Side-chain changes in a minibinder against a DUF2493 protein

The target was a DUF2493 domain-containing protein from a marine sediment metagenome, and the sequence used may represent a single domain of it.

Target: MKVIVCGDRHWIGWAAIKRELERLPSDTVIIHGAAKGADTIAGVLGVRMGLEVRVYPAEWEQFGRAAGAIRNKWMLDARPNLVLAFHNDIRRSRGTANMIGIARKKGVEVKLFED

Starting binder, a helical design of 90 residues: MSSEEIKRHARLALSAMKDEDDRILFVNLPLIILSLFDAGEDELAFDFRDVLWKLVEKNKPEDKVRINYIRNIKDKEELIRVAESILEAV

Here is the predicted structure of the unmutated complex.
Amino acid sequence: MKVIVCGDRHWIGWAAIKRELERLPSDTVIIHGAAKGADTIAGVLGVRMGLEVRVYPAEWEQFGRAAGAIRNKWMLDARPNLVLAFHNDIRRSRGTANMIGIARKKGVEVKLFED
Amino acid sequence: MSSEEIKRHARLALSAMKDEDDRILFVNLPLIILSLFDAGEDELAFDFRDVLWKLVEKNKPEDKVRINYIRNIKDKEELIRVAESILEAV
């Protein structure tokens, strides 16, 4: 199973992320975009749980302001089964809102969590 | 997962935190220390102890007793308890 984790770059609620990752199959691959907060916390939790973690950093120098959206499309090209988004106000987030929007458009299940 | 992969992910997690919001570091740094101990990478976990006490020093420089305590931890179980305590306080 391949799962994208995204969310607020200020998210510190590691217990909420841990709870959701613990519900996943033991052969799950965690995919994240190397953003602060939810992404990196999920990455470190995934490593500690013995899960494979794949990191897709945005190429800001090459693509400027489009880099995050381009990176989100690259993560979708991996054909994930699920997106977990951790954010308290999605309307204030361009990156997480973009990830959710393009995932839903591709028919990928999205679960949004607030803290 | 190999110990080199664990080290790479630990370094990626830390390098992604360039901004001044150290609250994220108070989550990821303890988690990294614990994951390194889980993987049997005890020496590297103690290298991250040095990052940990510097983080505490940056955020609470007046707490010299705690900073010096963390800096001088030589016992694995003691460092695990400190890492867990920091996570619980988040």

The site centered on a target helix bearing T40, I41, V44, L45, V47 and R48. Beside it lay H10, I12, W14 and the loop around G37, as well as strand residues including H32, V53 and V55. The binder laid its second helix across this surface, with its first helix and C-terminal end on the flanks.

All structures and binding outcomes here are computational estimates, and none was measured. Each mutant carried one change to the binder and was compared with the baseline, the best design up to that point.

Mutant 1. L34I altered a leucine in the binder's second helix that lay against target R48. The mutant ranked far lower, and no reliable complex could be modelled. Isoleucine is the same size as leucine but branches nearer the backbone, which may have suited both the helix and the fit against arginine less well.

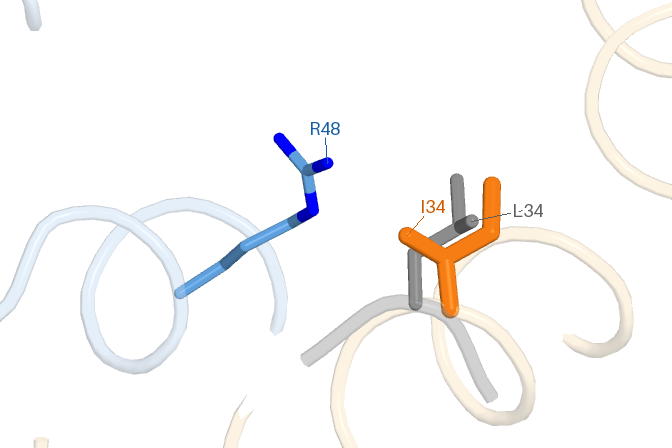
L34I beside target R48, with the old side chain in gray, the new one in orange and the target in blue. Only one of the repeated predictions is pictured each time, with dashes for its possible hydrogen bonds; only those that persist from model to model count as bonds in the text.

Mutant 2. L31W replaced a leucine that rested on target V44 and L45. The change was predicted to impair binding severely. The binder's placement became uncertain, probably because the bulky indole ring could not fit where leucine met the target helix.

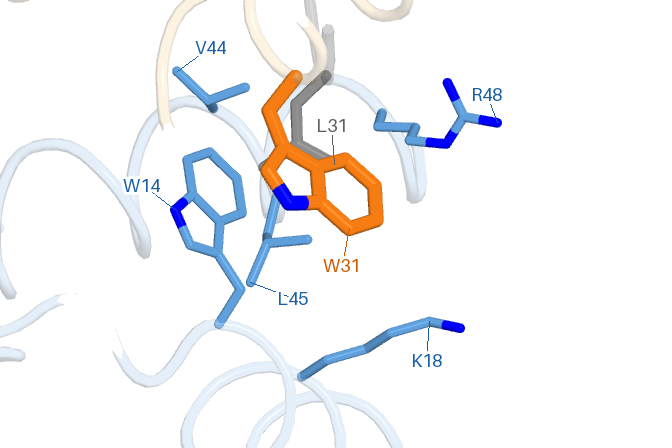
L31W with target W14, K18, V44, L45 and R48.

Mutant 3. E5P put proline near the start of the first helix, where glutamate had made no lasting contact with the target. Predicted affinity was higher, and this became the baseline. P5 took over the contact with target V47 from binder M1, I6 and H9. I6 now met target V44, while H9 touched G43 and hydrogen-bonded to H32. Proline is often tolerated in a helix's first turn, and here it seems to have helped reseat the helix.

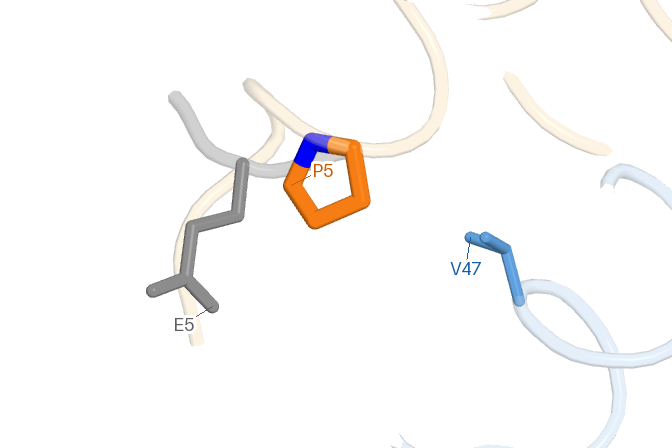
E5P near target V47.

Mutant 4. L87Q changed a leucine near the binder's C-terminus that lay against target W14 and shared a backbone hydrogen bond with it. The modelled interaction became much weaker. Glutamine kept both interactions, so the contacts alone did not explain the loss. A polar amide may be a poorer partner than leucine for the tryptophan ring.

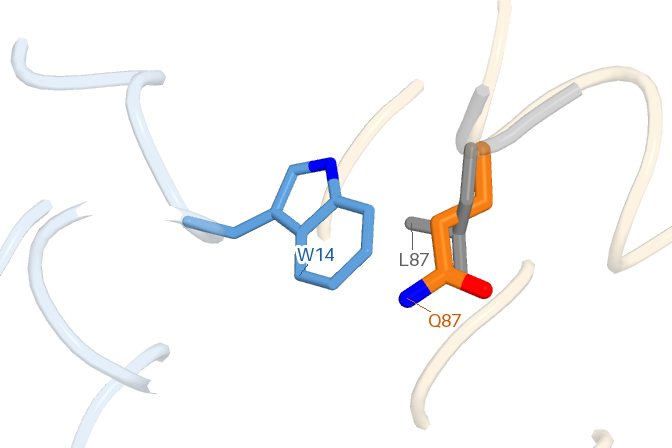
L87Q next to target W14.

Mutant 5. H9W replaced the histidine that hydrogen-bonded to target H32 and touched G43, V44 and V53. This mutant ranked far below the baseline. No dependable binding mode emerged, suggesting that tryptophan was too large for the space or could not reproduce histidine's hydrogen bond.

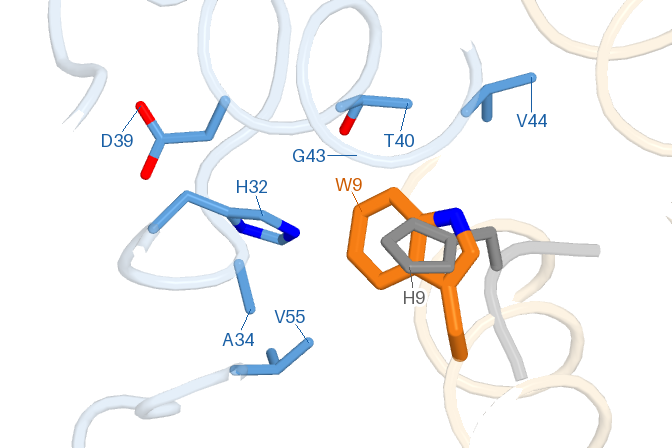
H9W among target H32, A34, D39, T40, G43, V44 and V55.

Mutant 6. L87D put aspartate in place of the leucine on target W14. The change was computed to be strongly unfavorable, and the model gave no trustworthy complex. A short, charged side chain would cover little of the ring and be costly to shield from water.

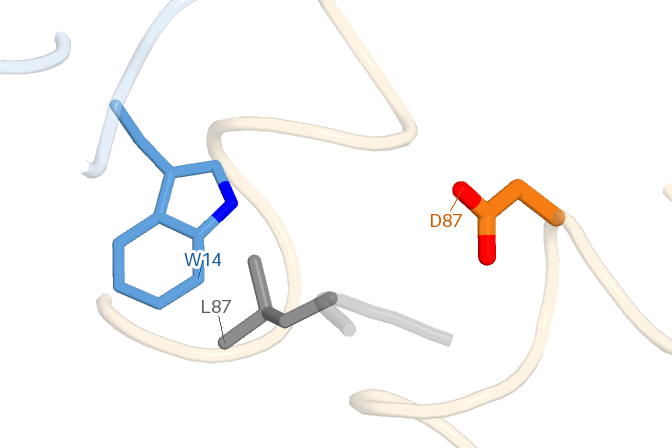
L87D beside target W14, with the mutant laid onto the earlier design's pose.

Mutant 7. D38K reversed the charge of a binder aspartate that formed a salt bridge with target R48. Predicted affinity fell sharply. Lysine hydrogen-bonded to the backbone of R48, but this apparently could not make up for losing the ion pair and bringing like charges together.

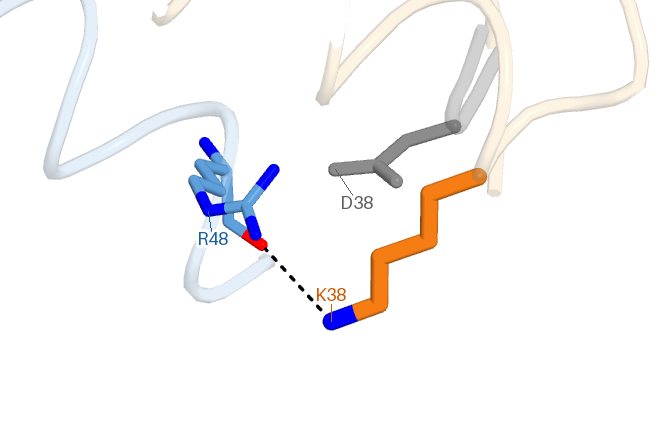
D38K with target R48.

Mutant 8. L87F offered target W14 an aromatic neighbor in place of the leucine that lay against it. The mutant ranked much lower, and its position on the target was uncertain. Since phenylalanine is also nonpolar, the results at position 87 together suggested that leucine's size and shape mattered as well as its hydrophobicity.

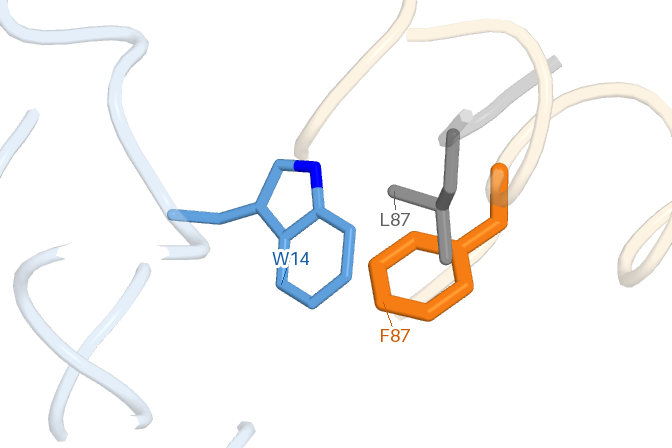
L87F alongside target W14.

Mutant 9. E88M replaced the adjacent binder glutamate, which had no persistent target contact. Predicted binding was essentially unchanged, and the baseline kept E88. Methionine did reach target W14, but an extra contact at this edge of the interface seemed to be worth little.

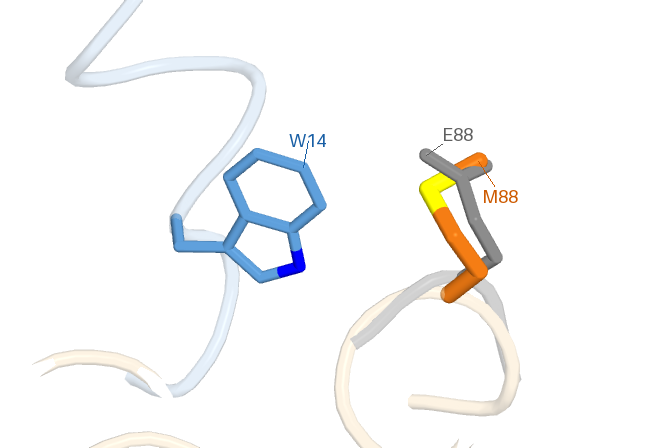
E88M near target W14.

Mutant 10. N28E changed an asparagine in the second helix. It had hydrogen-bonded to target T40 in the starting design, but in the baseline it only grazed T40 and I41. The modelled interaction grew much stronger, and the change was carried forward. Glutamate lay against T40 and hydrogen-bonded to the backbone of target G37. Elsewhere, binder D21 gained a hydrogen bond to target H10, and binder R23 drew back from I12. The new bonds might have contributed, as might the removal of asparagine, which is a poor helix former.

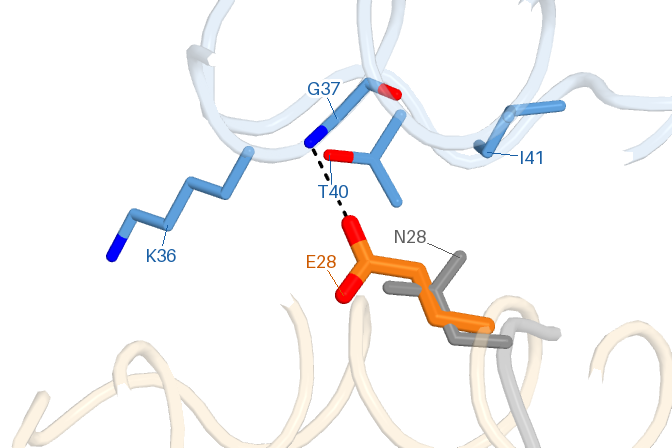
N28E with target K36, G37, T40 and I41.

Mutant 11. E28A cut that glutamate back to a methyl group, removing the side chain that reached target G37 and T40. The mutant ranked about level with the baseline, which kept E28. Alanine made no consistent target contact. Binder I6 shifted from target V44 to V47, I24 shifted from H10 to G37, and R23 returned to I12. Glutamate's own contacts thus appeared dispensable. Both alanine and glutamate favor helices more than asparagine does, so the earlier gain may have come mainly from replacing asparagine.

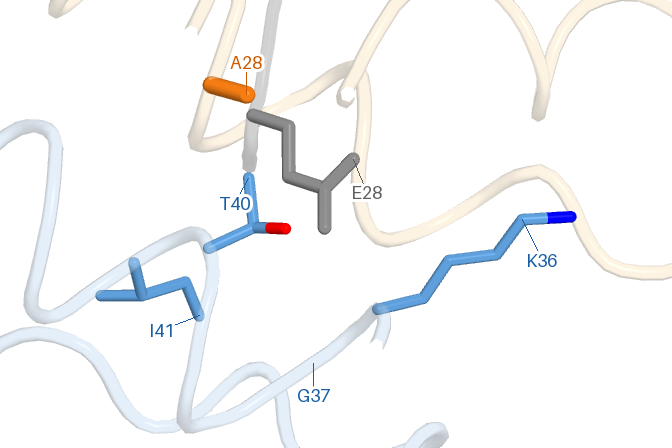
E28A with target K36, G37, T40 and I41.

Mutant 12. S35D placed an acid where a small binder serine had touched target R48. The change was predicted to impair binding greatly. Aspartate touched R48 and V44 but formed no salt bridge, and binder I6 lost its contact with V44. The larger, charged group probably crowded a close approach beside the nonpolar valine.

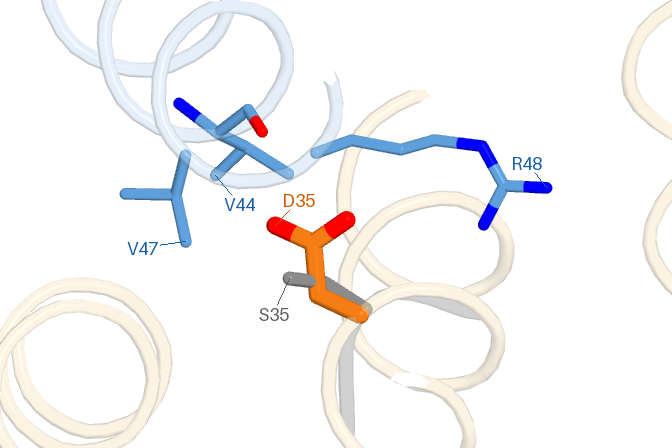
S35D beside target V44, V47 and R48.

Mutant 13. L31Y substituted tyrosine for the leucine on target V44 and L45. Predicted affinity was far lower, with no convincing docked arrangement. As with tryptophan, a large, rigid ring seemed unable to occupy leucine's place.

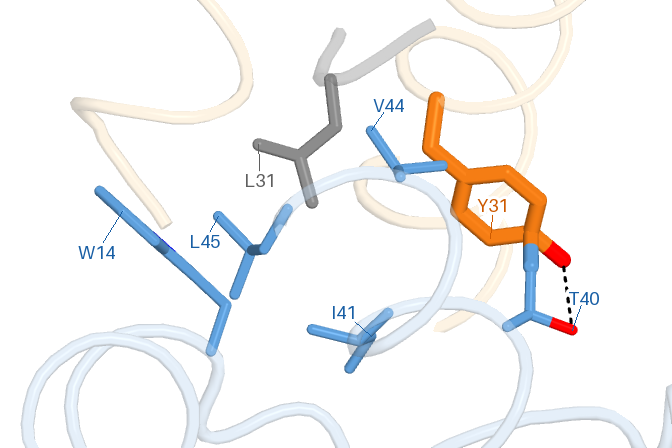
L31Y among target W14, T40, I41, V44 and L45.

Mutant 14. S35Q exchanged the serine against target R48 for a longer, neutral side chain. This was computed to be highly unfavorable, and the complex could not be modelled with confidence. Because glutamine is uncharged, limited room was the simplest explanation covering both changes at position 35.

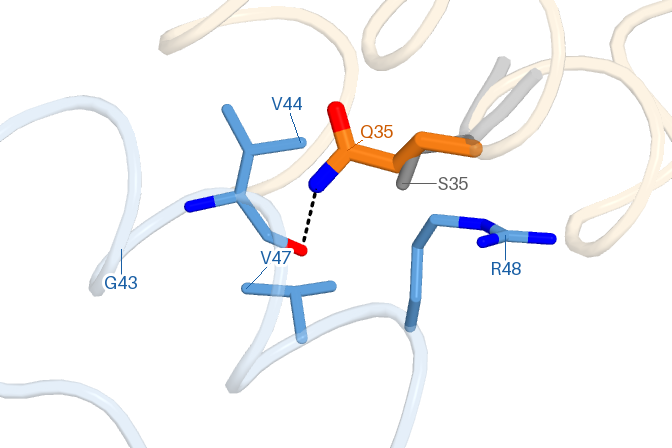
S35Q with target G43, V44, V47 and R48.

Mutant 15. D38K was made again, now in the baseline containing E28, where aspartate still paired with target R48. The modelled interaction was once more much weaker. Lysine again bonded to the R48 backbone, and binder E28 lost its hydrogen bond to target G37. The penalty in both backgrounds pointed to a mismatch of charge.

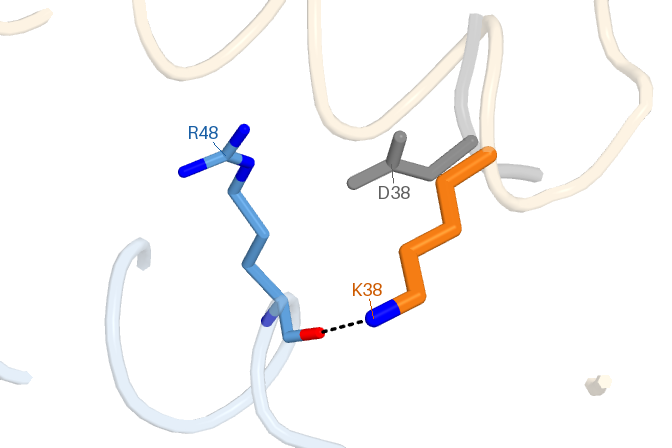
D38K in the E28 background, next to target R48.

Mutant 16. D38N replaced the aspartate paired with target R48 by a neutral residue of similar shape. The mutant ranked lower, though by less than the lysine mutants had. Asparagine made only marginal contact with R48. The series suggested that losing the negative charge was costly and that a positive charge cost more still.

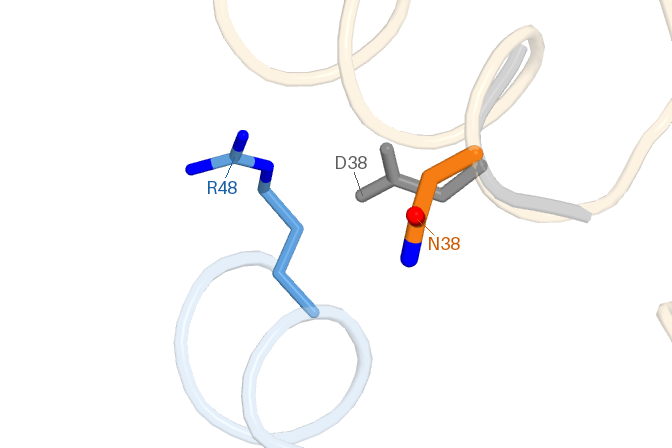
D38N near target R48.

Mutant 17. R23E reversed the charge of a binder arginine that only brushed target I12. Predicted affinity declined. Glutamate settled against I12, and binder I24 gained a contact with target G37, so the contacts did not account for the decline. One possibility is repulsion within the binder, since residues 19 to 22 were already acidic.

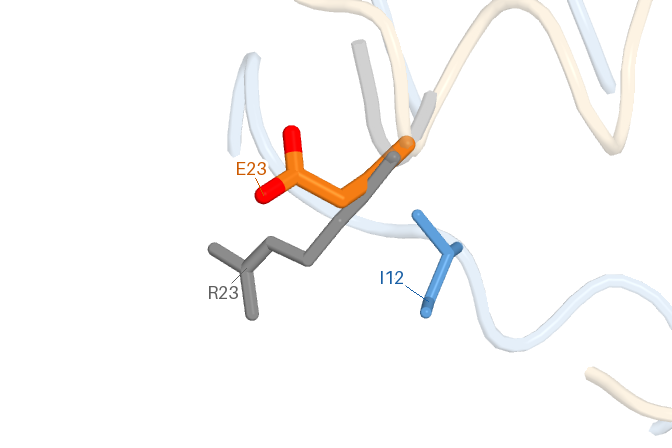
R23E beside target I12.

Mutant 18. I24A shortened a binder isoleucine that lay against target H10 and K36. The change was predicted to improve binding and was retained. Alanine only skimmed target R9, W11, I12 and G37, while binder D21 gained a backbone hydrogen bond with target K36. Removing bulk may have let the binder's neighboring loop settle closer to the target.

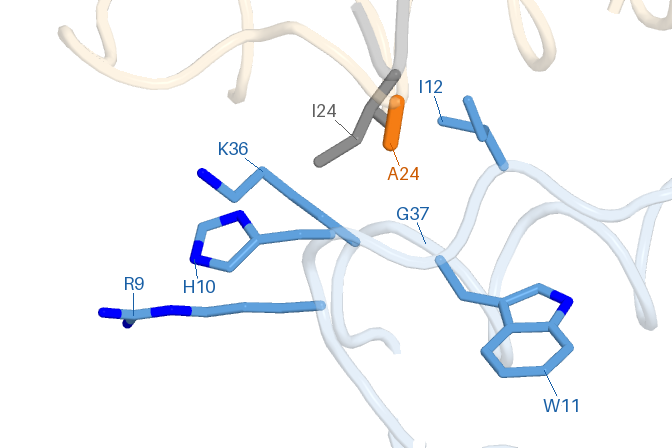
I24A with target R9, H10, W11, I12, K36 and G37.

The best design overall combined E5P, N28E and I24A. It ranked far higher than the starting binder, and its interface was predicted with confidence.

Final binder: MSSEPIKRHARLALSAMKDEDDRALFVELPLIILSLFDAGEDELAFDFRDVLWKLVEKNKPEDKVRINYIRNIKDKEELIRVAESILEAV

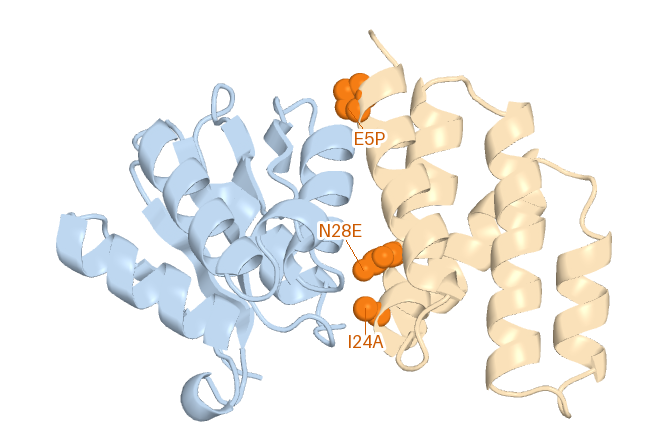
The final complex, with the target in pale blue, the binder in pale orange and the side chains that differ from the start as orange spheres.

For this target, the predictions favored a closely fitted core with leucine at three binder positions: L31 on target V44 and L45, L34 against R48, and L87 on W14. Target R48 was best served by a negative charge at binder position 38 and a small residue, serine, at 35. Histidine at binder position 9 suited the space beside target H32. Binder V27, I32 and V90 added nonpolar contacts, though they were never varied.

Around that core, the predictions favored proline at binder position 5 next to target V47, a helix-forming glutamate or alanine at 28, and a small alanine at 24. In the final model, the acidic loop preceding position 24 also engaged the target, with binder D19 forming a salt bridge to K36 and D21 hydrogen-bonding to H10 and K36.

The predictions argued against large aromatic rings at binder positions 9, 31 and 87, polar residues at 87, isoleucine at 34, larger side chains at 35, a neutral or positive residue at 38, and glutamate at 23. Added contacts were by themselves a poor guide to predicted affinity, which appeared to depend more on matching shape and charge.